# Side-chain replacements in a nanobody directed at a Bordetella type III secretion protein

The surface covered by the nanobody was a largely helical face of a type III secretion protein from Bordetella, where leucine, alanine and methionine side chains lay among glutamines, arginines and a tyrosine. All structures and outcomes described here were computed, and no binding was measured experimentally.

Target sequence: MMPHTLPSPSLQVRELLQLLAHHYQLQRQWSKTVALLAALDALDAIDSQSLLALALGYLHQGEPRMALVTLDKRALRATPDAAGHLVRAQAMQALNRPDDARQAMRDYMALRAASCASATPP

Starting nanobody (VHH): ELQLVESGGGLVQAGGSLTVSCAASGFTFDLDVMHWSRQAPGKERELVATIDSGGLTDYADTVKGRFTISRDNAKNTLYLQMNSLKPEDTAMYYCARDVLVGILTEYWGQGTQVTVSG

Backbone model:
Amino acid sequence: MMPHTLPSPSLQVRELLQLLAHHYQLQRQWSKTVALLAALDALDAIDSQSLLALALGYLHQGEPRMALVTLDKRALRATPDAAGHLVRAQAMQALNRPDDARQAMRDYMALRAASCASATPP
Amino acid sequence: ELQLVESGGGLVQAGGSLTVSCAASGFTFDLDVMHWSRQAPGKERELVATIDSGGLTDYADTVKGRFTISRDNAKNTLYLQMNSLKPEDTAMYYCARDVLVGILTEYWGQGTQVTVSG
């Protein structure tokens, strides 16, 4: 008898669920956003953009430790962007870790300063 | 509609002080960072100071100890207190807000000119 395992969702299903989660995110329905993306995360079927949304959702639910775990997973896949550093800074602040929050904010500032210098005004 | 309007710029003598303000309208409560940036003639825009929704601040090395960023949540207003001003602080000062709901979206004001003479 084969052990019981949950099947991974098809590419089409995971794309649909991530689009639905982003829809809820734009409406600031954080509980629905987290419910969908946490399920995809548990199945290892979640992309980098959605991991950021999940971390942000955890912050809105008062779960900064889960936000950090989610950001660490995201960082293993790609170099953190400014949004990733911002969420990390706010998670560290919520955990009362001010030195770590300041470092993440410094990392955010470095990326925003580079973008600011290259921006062309309208 | 989301808007940022700077005010309080002007001419000030070297060594003097000036406070610039930024009134924000149309923003809902969210995870955000507000910041001041400046651009002097012939120079690239420089990020000067940041403050997040929880009050955590950081500063560029060029202004540390002289500038203070603060935020009045009741008035939805961002401030930059500039002390010990130098001629190299002369620039157009821009207020900005980074809001993270899905992607990081930035909003900019139109700027207020600060000119330091002497």

Residues are numbered sequentially along each chain, without an antibody scheme, and belong to the nanobody unless marked as the target's. Each candidate was compared with the parent sequence, meaning the best design up to that point.

(1) D30R, in CDR1, was disfavored by the calculation. D30 had formed a salt bridge with target R28, whereas the arginine only grazed target H60. Placing a positive charge near target R28 probably turned an attraction into a repulsion.

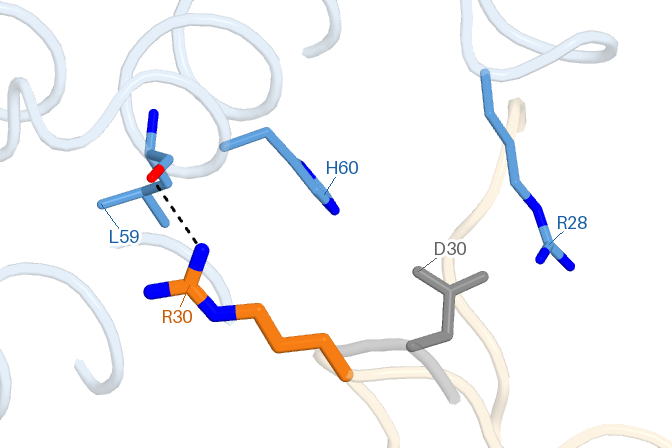
D30R near target R28, L59 and H60, with the old side chain in gray, the new one in orange and target residues in blue. Here and below, any dashes link polar atoms that lie close in one sampled model; the text follows the consensus of the predictions, so the two can differ.

(2) The calculation disfavored L100T, in CDR3. The leucine had rested against target L56 and A83, but the threonine kept no stable contact. A shorter, more polar side chain was presumably unable to cover this nonpolar patch.

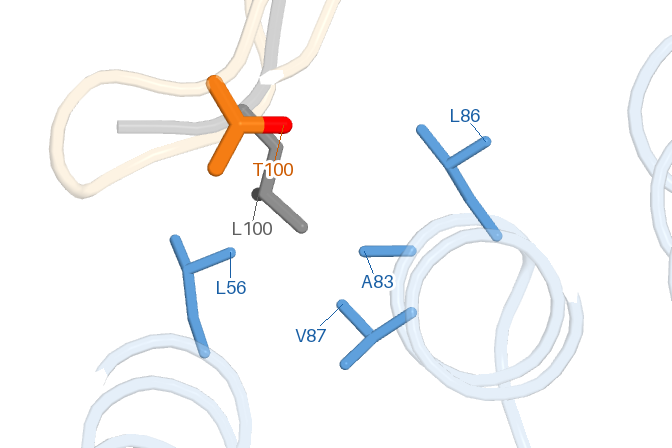
L100T with target L56, A83, L86 and V87.

(3) D52T, in CDR2, was neither favored nor disfavored, and the parent sequence was kept. The aspartate had only brushed target Q90, Q93 and M105, while the threonine settled against target M105. Nearby, nanobody L56 exchanged its contact with target R102 for one with target M105.

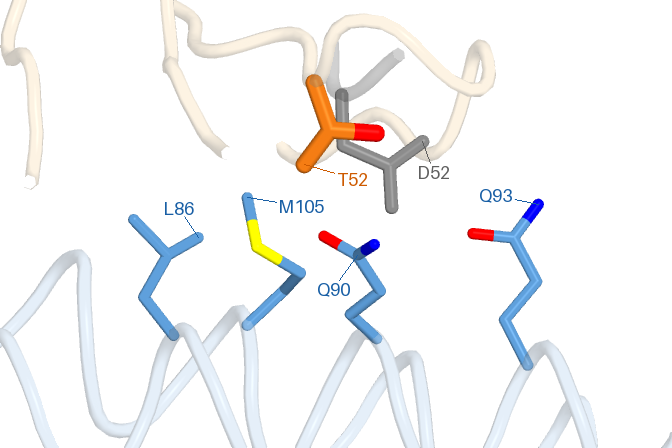
D52T with target L86, Q90, Q93 and M105.

(4) The CDR3 replacement V101L made no appreciable difference and was not retained. The valine had contacted target L26 and formed a backbone hydrogen bond with target Q25; the leucine barely reached target L26. New contacts from D30 and L31 may have offset the loss.

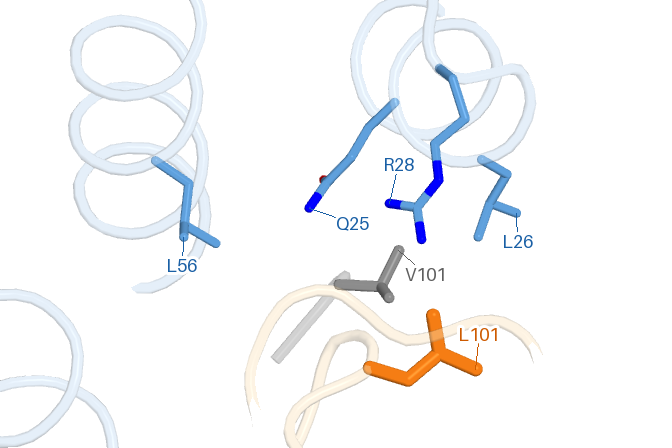
V101L with target Q25, L26, R28 and L56.

(5) With G54A, in CDR2, the candidate came out level with the parent sequence and was set aside. The backbone hydrogen bond to target Q93 was lost, although nanobody L56 now lay against that glutamine. L104 also parted from target A82 and A83, without evident net cost.

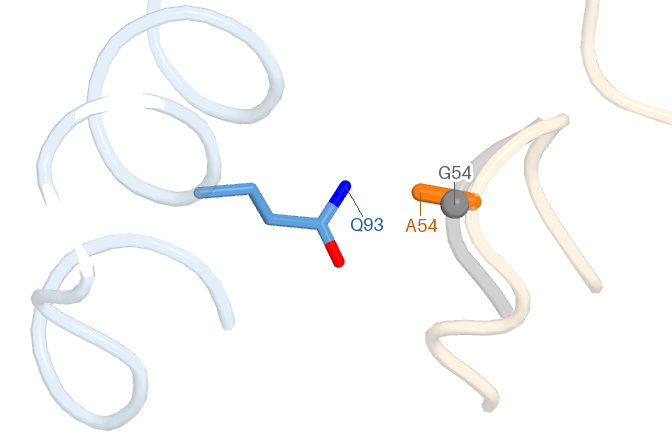
G54A beside target Q93.

(6) V101D, in CDR3, was neutral in the calculation and was not adopted. The aspartate gave up the valine's contacts with target Q25 and L26 and made no lasting ones of its own. Together with V101L, this suggested that position 101 contributed little.

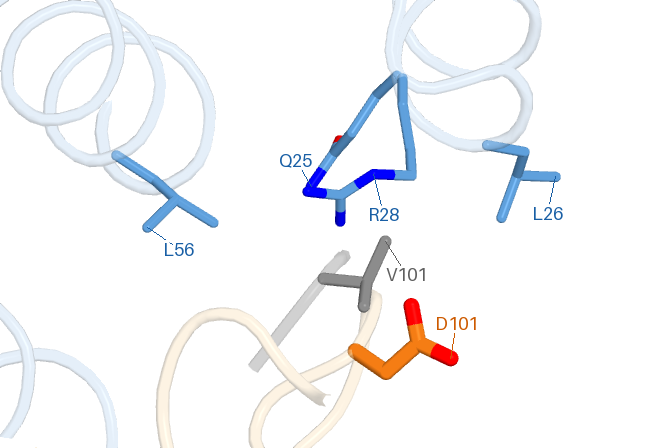
V101D with target Q25, L26, R28 and L56.

(7) D52I in CDR2 and E106Y in CDR3, introduced together, were favored by the calculation, and this candidate became the parent sequence. Where the aspartate had made only glancing contact, I52 packed against target L86 and M105, a plausible match of nonpolar surfaces. Y106 lost the glutamate's salt bridge to target R112, but still lay along that arginine and also reached target C116. This candidate alone could not apportion the gain between the replacements.

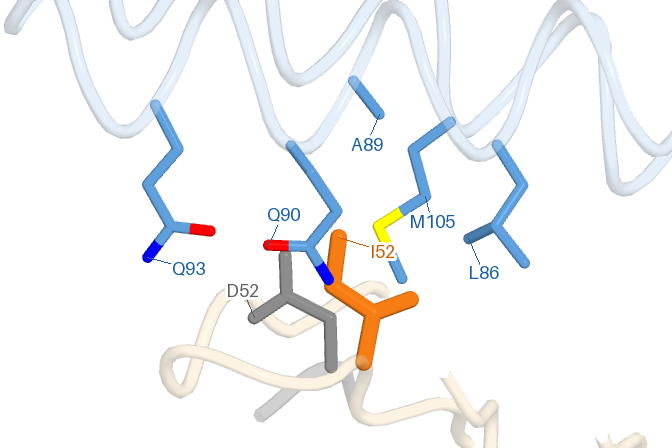
D52I with target L86, A89, Q90, Q93 and M105.

(8) D98I, in CDR3, was strongly disfavored. The aspartate had made a hydrogen bond to target Y108 and a salt bridge with target R112. Isoleucine could form neither and only skimmed the tyrosine, while D30 and L31 also lost some packing. The size of the penalty suggested that the carboxylate was a polar anchor of the interface.

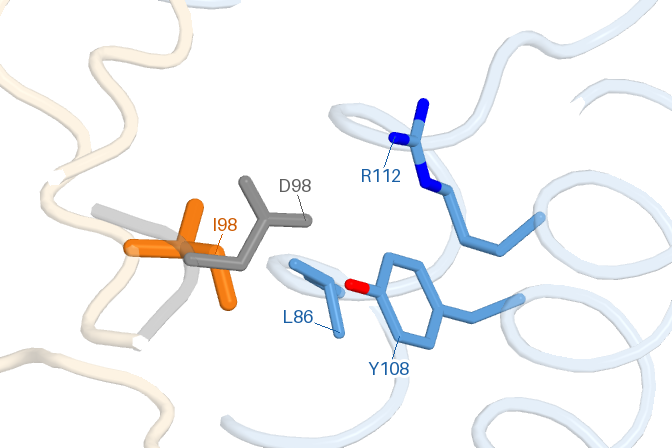
D98I with target L86, Y108 and R112.

(9) The calculation was indifferent to D58V, in CDR2, so the aspartate stayed. D58 had lain against target M105, whereas the valine met target R102 and M109. One set of contacts appeared to substitute for the other.

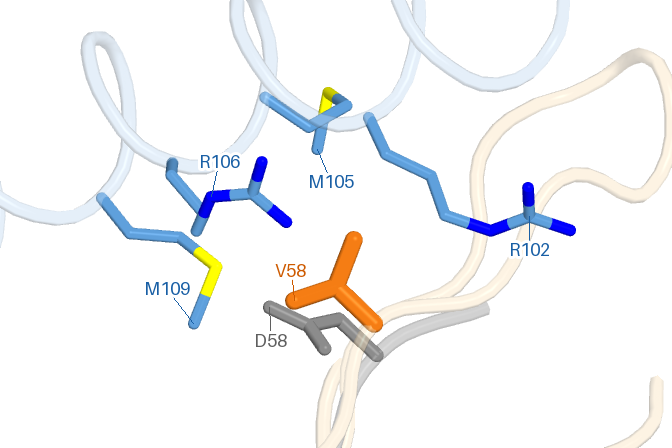
D58V with target R102, M105, R106 and M109.

(10) D30G, in CDR1, left the outcome essentially unchanged and was not carried forward. Removing the side chain eliminated the salt bridge with target R28 and the packing against target W30 and H60, and the glycine held no contact in their place. These interactions were apparently dispensable.

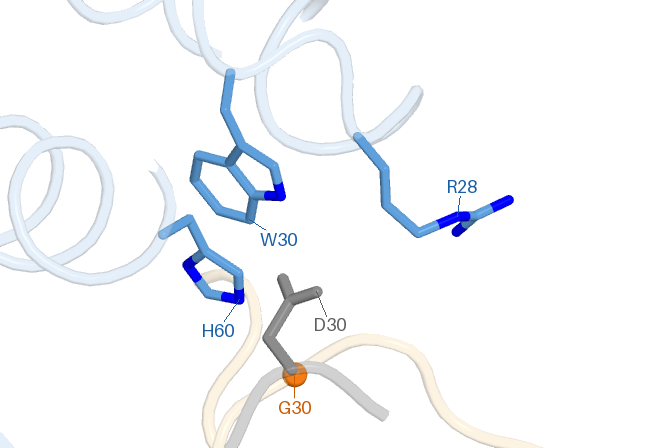
D30G with target R28, W30 and H60.

(11) A candidate combining D98A and L104P, both in CDR3, was disfavored by the calculation. A98 lacked the hydrogen bond to target Y108 and the salt bridge with target R112. L104 had contacted target A82, A83, Y108 and R112, whereas the proline met target L52 and A83. Loss of the carboxylate was a likely cause, given candidate 8, but the proline's effect was not separated from it.

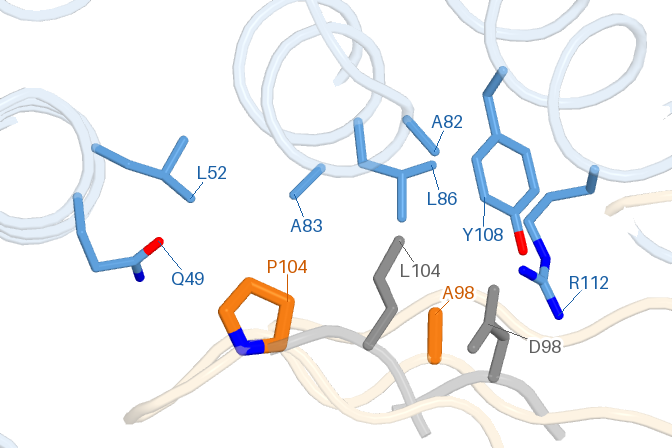
D98A and L104P with target L52, A82, A83, L86, Y108 and R112.

(12) No preference emerged for or against D30S, in CDR1, and the parent sequence stood. Like glycine, serine maintained none of the aspartate's contacts with target R28, W30 and H60. The penalty for D30R therefore seemed to come from arginine's charge or bulk more than from the missing salt bridge, although it arose in an earlier parent sequence.

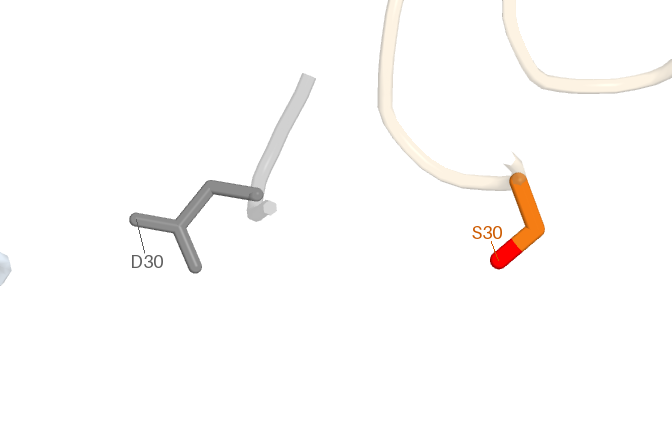
D30S, with the parent nanobody laid onto the new pose and no target residue close enough to be drawn.

(13) L31T, in CDR1, fared about as well as the parent sequence, which was retained. The leucine had fitted against target L56, L86, V87 and Q90, while the threonine made only marginal contact there. Framework residues E44, R45 and L47 gained contacts with target A117, C116 and A113, respectively, which may have compensated.

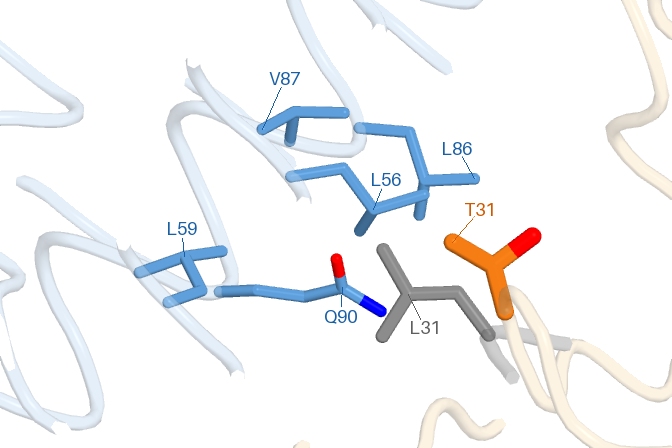
L31T with target L56, L59, L86, V87 and Q90.

(14) The calculation favored Y106E, which returned this CDR3 position to its starting residue, and the candidate became the parent sequence. Glutamate gave up the tyrosine's contact with target C116 but restored the salt bridge with target R112, suggesting that charge pairing was worth more here than aromatic packing. The design now differed from the start only by D52I. That replacement could therefore be credited with the gain in candidate 7, which had apparently come despite E106Y.

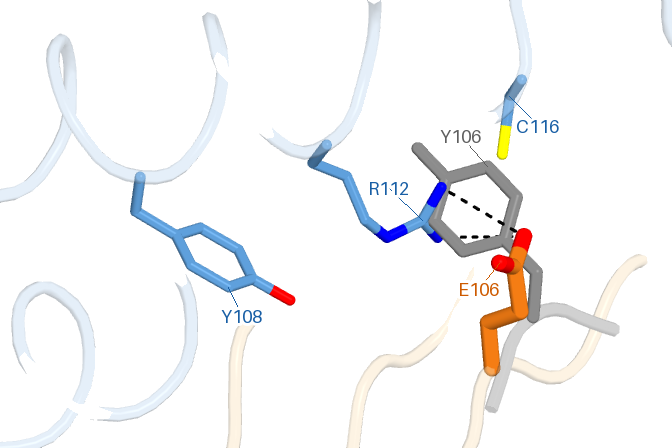
Y106E with target Y108, R112 and C116.

(15) V33I, in CDR1, was favored by the calculation and entered the parent sequence. Both side chains sat against target L86 and Y108, and some contacts were lost elsewhere, so the contacts did not explain the gain. The extra carbon of isoleucine may have filled the same nonpolar space more closely.

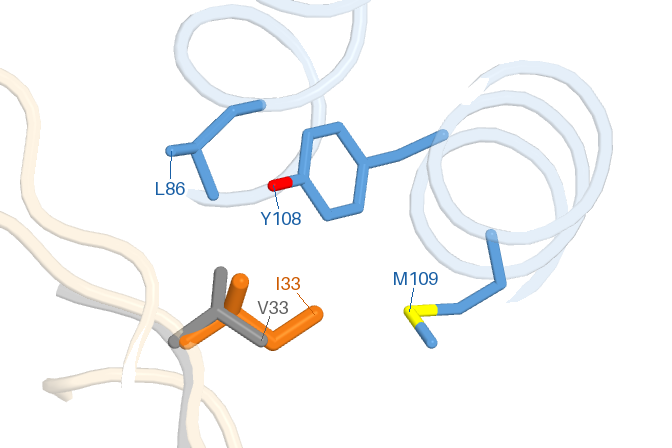
V33I with target L86, Y108 and M109.

(16) S53Q, in CDR2, had no clear effect and was not kept. The serine's hydrogen bond to target Q90 gave way to a backbone hydrogen bond with target Q93. D30 gained contacts while L100 and V101 lost some, consistent with a roughly even exchange.

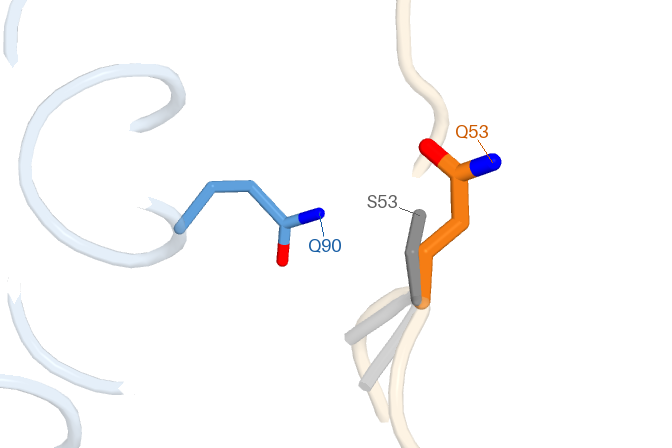
S53Q beside target Q90.

The best design overall was candidate 15, which carried V33I and D52I. The calculation strongly favored it over the starting nanobody, and its interface was predicted with confidence.

Final sequence: ELQLVESGGGLVQAGGSLTVSCAASGFTFDLDIMHWSRQAPGKERELVATIISGGLTDYADTVKGRFTISRDNAKNTLYLQMNSLKPEDTAMYYCARDVLVGILTEYWGQGTQVTVSG

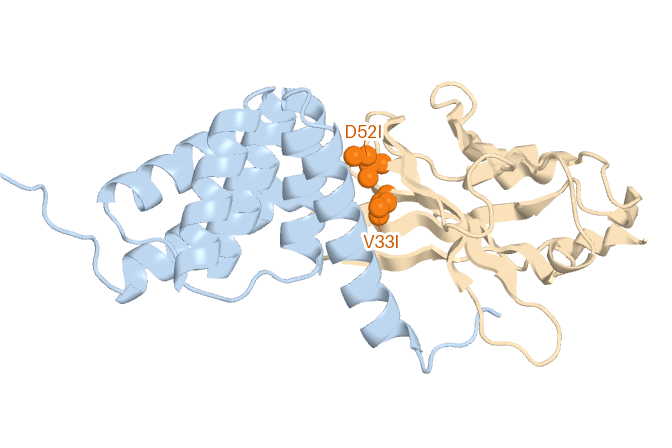
The whole final complex, with the target in pale blue, the nanobody in pale orange and the side chains changed by V33I and D52I as orange spheres.

Against this target, the predictions favored aliphatic side chains on the nonpolar parts of the helices. In the final model, I52 lay against target A89, Q90, Q93 and M105, I33 against target L86 and Y108, and L100 against target L56 and A83. Threonine brought no gain at position 52 and was a liability at position 100. The predictions also favored acidic side chains around target R112: E106 and especially D98, which additionally hydrogen-bonded to target Y108.

Positions 31, 53, 54, 58 and 101 tolerated the replacements tried without benefiting from them, and position 30 accepted small neutral residues. The changes to avoid, according to the predictions, were a nonpolar residue in place of D98, tyrosine in place of E106, a short polar residue in place of L100, and arginine at position 30, close to target R28.